The target is the Veg protein, with the sequence: MAKSILEIKQELEGRVGQRVLVTAQAGRKRVAKHHGVLSKTYPAIFVVHVNEGQGQISRISYSYTDLLTQNISIDFEDEEAQA

The starting binder is a nanobody, numbered sequentially along its chain: DVQLVESGGGLVQAGGSLRLSCAASGFTFSDSTMYWGRQAPGKGREWVSGISSSGSITAYASSVKGRFTISRDNAKNTLYLQMNNLKPEDTALYYCVKTRYPTIRYRPPPDAPLYWGQGTQVTVSS

A model of the two together, with the target as the first chain:
């Protein structure tokens, strides 16, 4: 596993359970934004649970490569505790 | 409080080199994506480079790719920018930048809350 992919995976593993905003490219000059919870990491992908409203939850998977290429980006919505 | 303190700027002739440093405190540096930005006189702020929390992923604006190298030393809570083959258009106030919340973005989003340092001036004469 390339060092860059391993770093991304490790960062996500350390933040499972946190609220996230995933921004994904959705075509020319369009982005899709998904608010959710980082629920689980797997060897090649990670899963975000997105609240669609009215009690409906969607599970969306993304690859670590999508983060490396910045086809998607992820912001964590909880501040990290001060050291 | 988050503090970002840049240093290492100065006056240099075109073709020369400078190394900028940013001393960081008030947050867990080793968990944060970090960036360099700059602002030339009379112009808006411009993203220059970004680096992942461990340093294994770097990104550069096209105008500096191949000439600038971002790096970090997490044991010293310090971010660096090695600038080689400097050009007059690189003249700017250079800022160390961090997002308020953790992120996996190597270019800061335009609307994200950011912390900026005070900047260090780089002036490149022809």

All the structures and binding effects here are computed, not measured.

We begin with S54M, in the binder's CDR2, and get a large predicted gain. The serine hydrogen-bonds to target E7 through both side chain and backbone. Methionine gives up the side-chain bond but keeps the backbone one and still rests against E7. Its longer, nonpolar chain may cover this helix surface better, though the contacts hardly explain so big an effect. This variant becomes the reference, the best design so far and the one we build on.

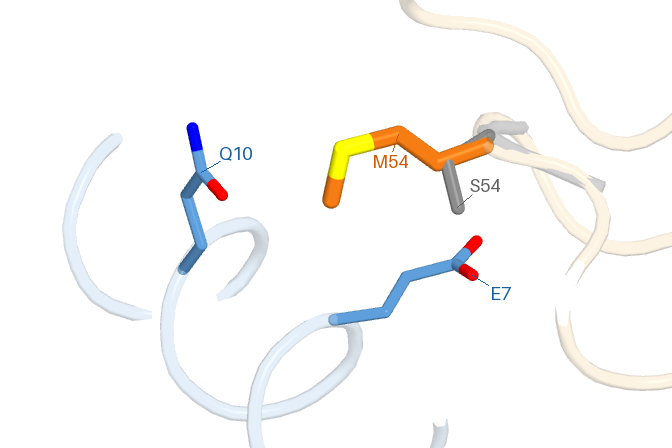
S54M beside target E7 and Q10, with the old side chain in gray, the new one in orange and target residues in blue. Each close-up shows one of several predicted models, with close polar atoms joined by dashes; the description keeps to bonds found in a majority of the models.

Next comes S56I, a large predicted loss. Binder S56 lies against target K3 and S4 and hydrogen-bonds to E7. With isoleucine there, the complex cannot be modelled with confidence. Plausibly, a branched hydrocarbon is a poor substitute for a small hydroxyl beside that carboxylate. We keep the serine.

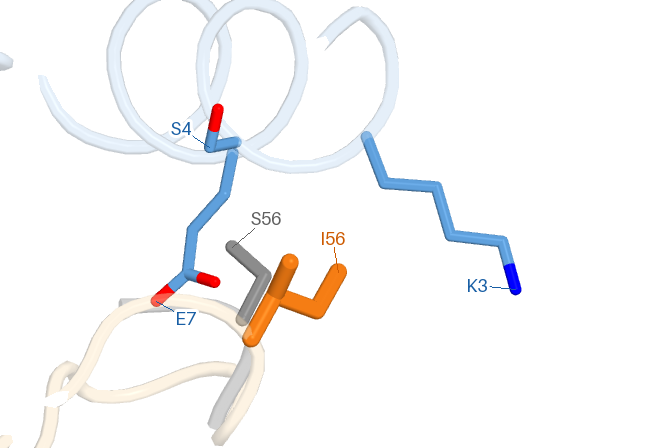
S56I laid onto the reference pose, near target K3, S4 and E7.

S52F, in the same loop, gives a large predicted loss. The serine's hydrogen bond to target E7 disappears, and the phenyl ring only grazes E7, I8 and E11. Binder S53 also loses a bond to E7, and new contacts elsewhere apparently do not compensate. The reference stands.

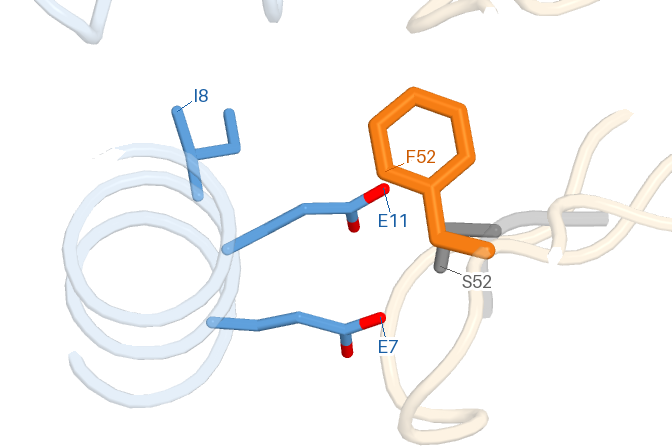
S52F with target E7, I8 and E11.

Moving to CDR3, we try P102F, and the result is a predicted loss. Phenylalanine keeps the proline's backbone hydrogen bond to target F76 and its packing on R15, F76 and E80, and it also reaches E11. But binder I104 loses its own contact with E11 and F76, while picking up I74. The ring may be making room at its neighbour's expense, and proline stays.

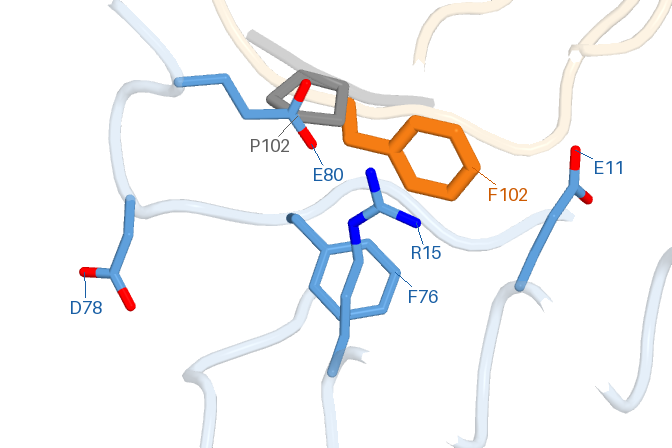
P102F among target E11, R15, F76, D78 and E80.

T28Y, in CDR1, leaves predicted binding essentially unchanged. Threonine only brushes target E80, and tyrosine leans on A83, at the very end of the target chain. That peripheral contact seems to be worth little, and we do not carry it forward.

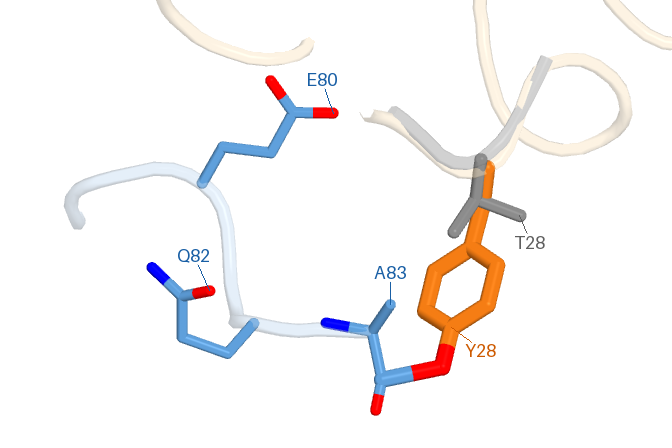
T28Y near target E80, Q82 and A83.

With M54N we see a large predicted loss. Methionine offers packing and a backbone hydrogen bond to target E7, while the asparagine variant has no reliable placement to inspect. Since methionine outranks both serine and asparagine, the position seems to prefer a long nonpolar side chain to a short polar one. M54 remains.

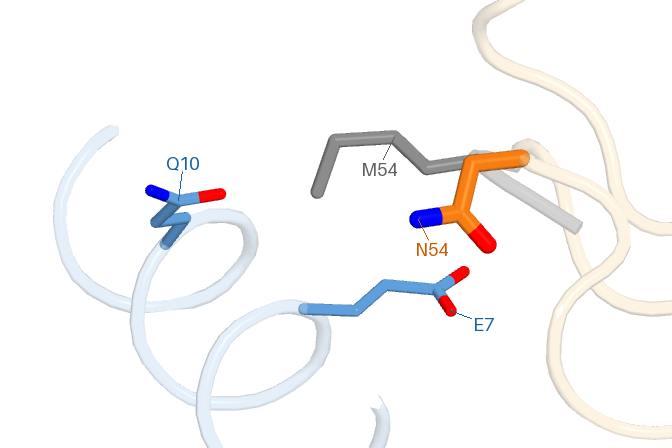
M54N beside target E7 and Q10.

The next round, S32Y in CDR1, brings a predicted gain. Neither residue is in steady contact with the target, so the effect is presumably indirect. Binder D31 gains a salt bridge to target R15 and binder Y101 touches target E77, although the binder's S53, P102 and I104 each give up a contact. The ring may support a loop shape that presents D31 to the arginine. The reference is now S32Y+S54M.

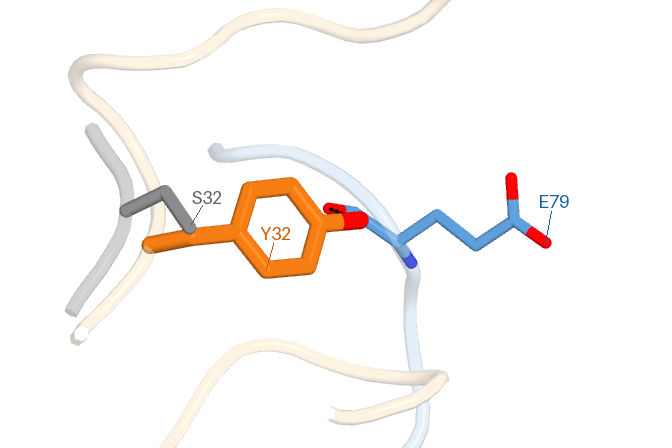
S32Y, shown with target E79.

Back in CDR2, S52H produces a predicted loss. Histidine trades the serine's hydrogen bond to target E7 for packing there and a bond to E11. Meanwhile, the backbones of binder S53 and M54 let go of E7, which suggests that the loop shifts to fit the ring. We stay with serine.

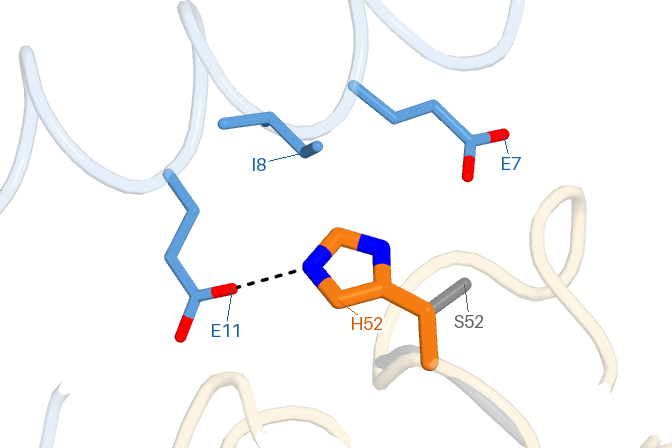
S52H with target E7, I8 and E11.

At the same position, S52N comes out as a large predicted loss. Asparagine makes no lasting target contact in place of the serine's bond, and the backbone bonds from binder S53 and M54 to target E7 vanish again. Polarity alone is evidently not enough. Every replacement at 52 loses the bond to E7 and disturbs a neighbour's, so the retained serine probably has just the reach this site needs.

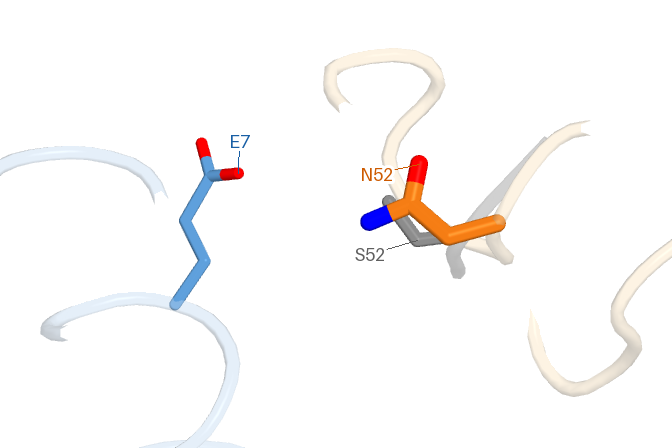
S52N beside target E7.

T28N makes no appreciable predicted difference. In this reference, binder T28 hydrogen-bonds to target E80, whereas asparagine merely skims Q82. Threonine stays, but with both replacements faring about as well, the position appears tolerant.

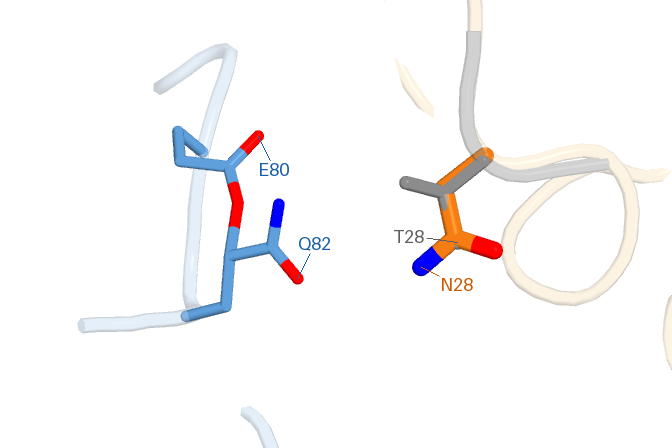
T28N near target E80 and Q82.

Now take Y106L in CDR3, a large predicted loss. The tyrosine lies against target Q70 and hydrogen-bonds to it through the backbone. Leucine could in principle keep a backbone bond, yet no dependable complex emerges. The flat ring may be what holds this stretch in place, and we retain it.

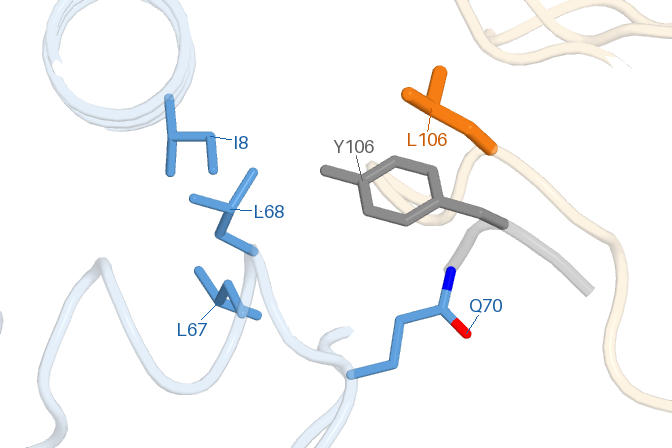
Y106L with target I8, L67, L68 and Q70.

S56I returns, this time on the reference containing Y32, and again gives a large predicted loss. The serine touches target K3 and bonds to E7, while the isoleucine variant's binding geometry is uncertain. Seeing this in both backgrounds strengthens the case for keeping a small hydrogen-bond donor here.

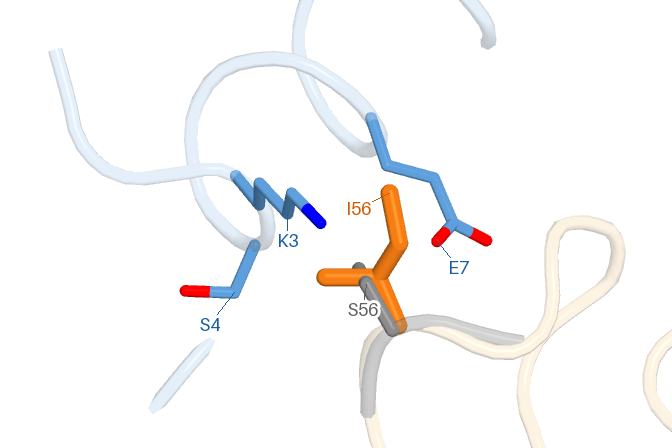
S56I superimposed on the pose of the Y32 reference, with target K3, S4 and E7.

For T103Y, the outcome is a large predicted loss. Binder T103 sits against a target strand, hydrogen-bonding to the backbone of I74 and to D75, which it also packs against. The variant yields no trustworthy structure. Tyrosine has a hydroxyl too, but carries it much farther out, probably too far for such a close approach. Threonine stays.

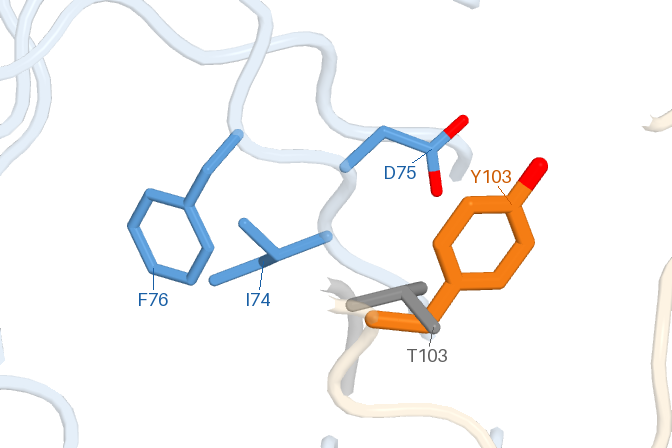
T103Y against target I74, D75 and F76.

The mutation R105Y leads to a large predicted loss. Arginine forms a salt bridge with target D75, hydrogen-bonds to T23 and S73, and lies along S73. Tyrosine has neither the charge nor the spread of donors, a likely reason why this variant cannot be confidently placed on the target. The reference is unchanged.

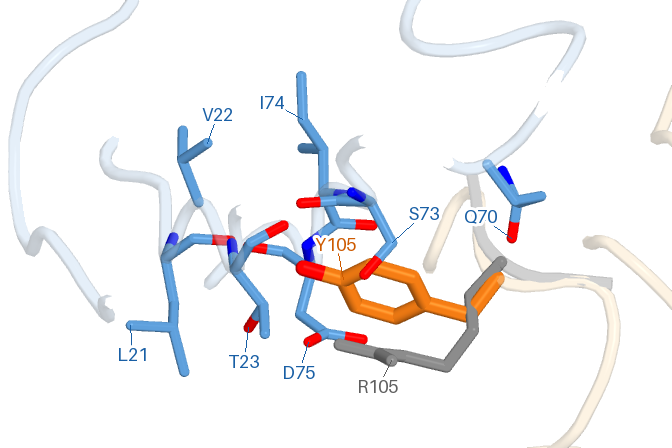
R105Y laid onto the reference pose, with target L21, V22, T23, Q70, S73, I74 and D75.

Then we have T103K, a predicted loss. Lysine still packs against target D75 and even makes a salt bridge with it, but the threonine's hydrogen bonds to D75 and the I74 backbone are gone. The charge may explain why lysine costs less than tyrosine. Even so, short-range hydrogen bonding seems more valuable here, and we keep T103.

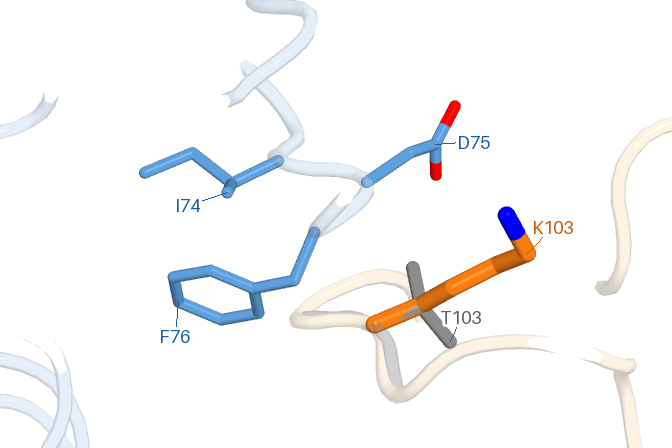
T103K against target I74, D75 and F76.

Y106V results in a large predicted loss. Where the tyrosine design rests on target Q70, the valine design finds no convincing arrangement. With leucine and valine both falling well short, hydrophobicity alone appears unable to replace the tyrosine, though we cannot separate the roles of its ring and its hydroxyl. Y106 remains.

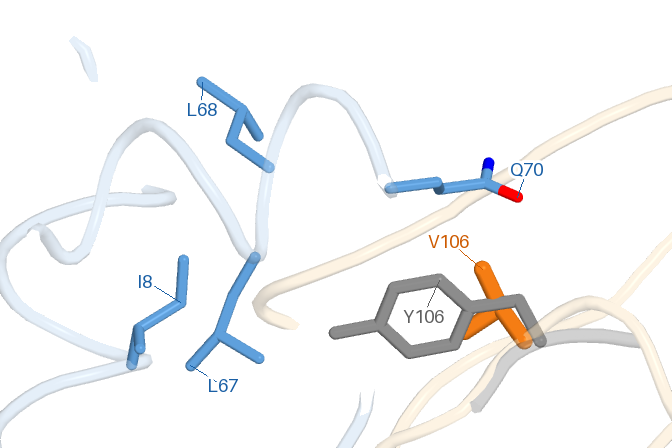
Y106V with target I8, L67, L68 and Q70.

From R105L we get a large predicted loss. Leucine's side chain cannot reproduce the arginine's bonds to target T23, S73 and D75, and the modelled complex is too uncertain to interpret. Together with the tyrosine result, this suggests that these strands call for a long, positively charged donor. Arginine is kept.

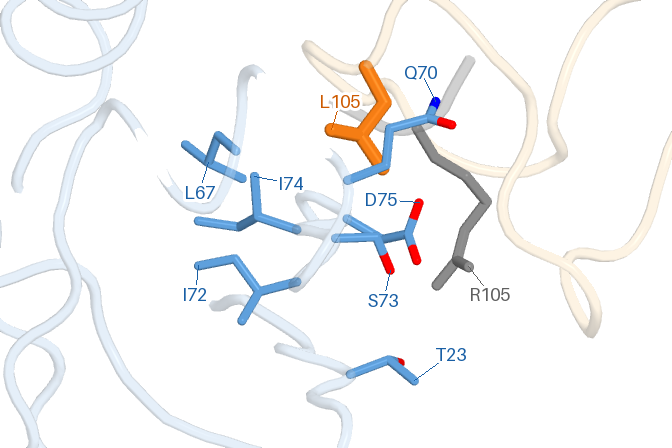
R105L among target T23, L67, Q70, I72, S73, I74 and D75.

In CDR1, Y32P gives a predicted loss. Proline, like tyrosine, has no persistent target contact, but the salt bridge from binder D31 to target R15 is lost, even as some contacts return in the other loops. That bridge appears with tyrosine at 32 and with neither serine nor proline, which supports an indirect role in shaping the loop. We hold on to Y32.

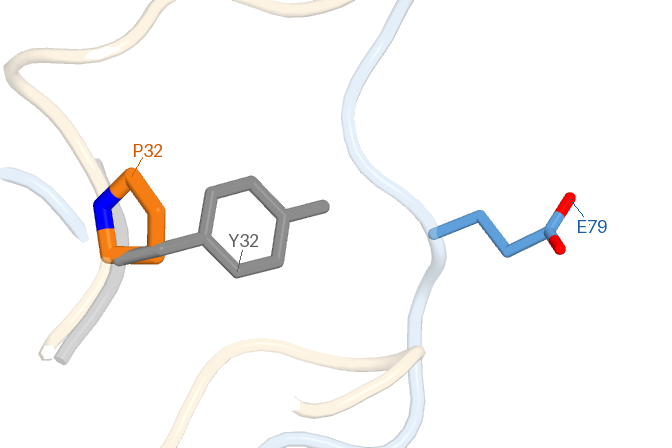
Y32P, shown with target E79.

In CDR3, Y101R gives a predicted gain. The tyrosine lies across an acidic target loop made of E77, D78 and E79. Arginine exchanges that packing for a salt bridge to D78, and binder S53 recovers a hydrogen bond to target E7. A positive charge seems to suit this patch better than an aromatic ring, and the mutation joins the reference.

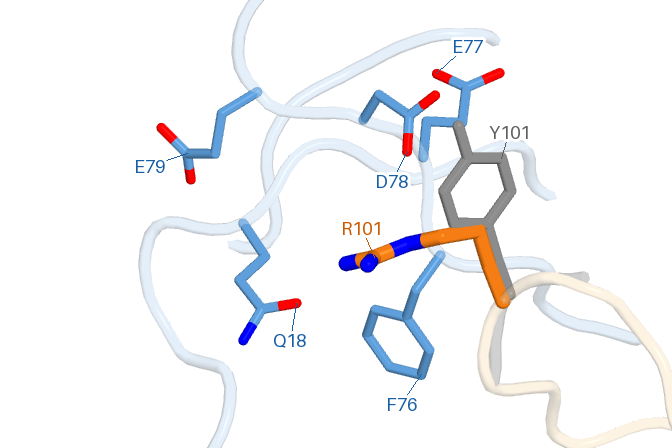
Y101R with target Q18, F76, E77, D78 and E79.

The best design of the series is therefore S32Y+S54M+Y101R, a large predicted gain over the start, with a confidently modelled interface. Its sequence is: DVQLVESGGGLVQAGGSLRLSCAASGFTFSDYTMYWGRQAPGKGREWVSGISSMGSITAYASSVKGRFTISRDNAKNTLYLQMNNLKPEDTALYYCVKTRRPTIRYRPPPDAPLYWGQGTQVTVSS

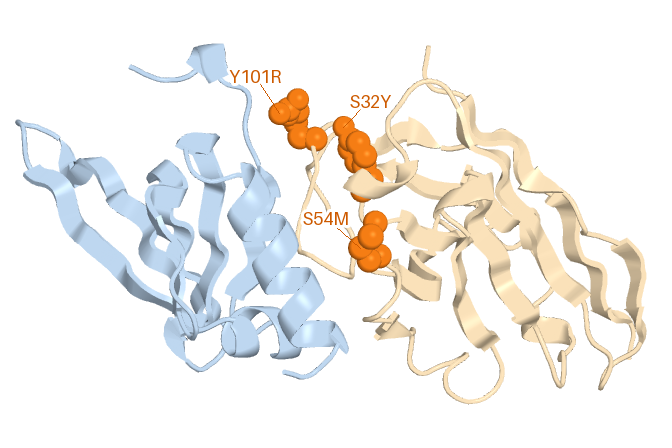
The whole complex, with the target in pale blue, the binder in pale orange and the side chains of S32Y+S54M+Y101R as orange spheres.

So what does Veg want from a binder? Around target E7, the predictions favor a CDR2 that surrounds the carboxylate with backbone and serine hydrogen bonds, from binder S52, S53 and S56. They prefer methionine at 54, while binder I57 supplies packing against target S4, I8 and L68.

Along the target's strands, they favor a closely fitted CDR3. Binder P102 and I104 pair with the backbone of target F76 and I74, and the I104 side chain nestles against target E11, L12, L67 and F76. The roles of binder S53, I57 and I104 rest on modelled contacts alone, since none is mutated here. The preferred side chains are compact proline and threonine at 102 and 103, arginine at 105 for target D75, and tyrosine at 106 for target Q70. Matching charges complete the interface: binder R100 and R101 meet target D78, and binder D31 meets target R15, apparently helped by tyrosine at 32.

The predictions argue against enlarging the serines at binder positions 52 and 56, putting asparagine at 54 or proline at 32, adding bulk at 102 or 103, removing the charge at 105, or using an aliphatic residue at 106. Position 28 seems to offer little either way. Above all, they favor preserving the hydrogen bonds to target E7 and to the strand around D75 over trading them for new contacts from a bigger side chain.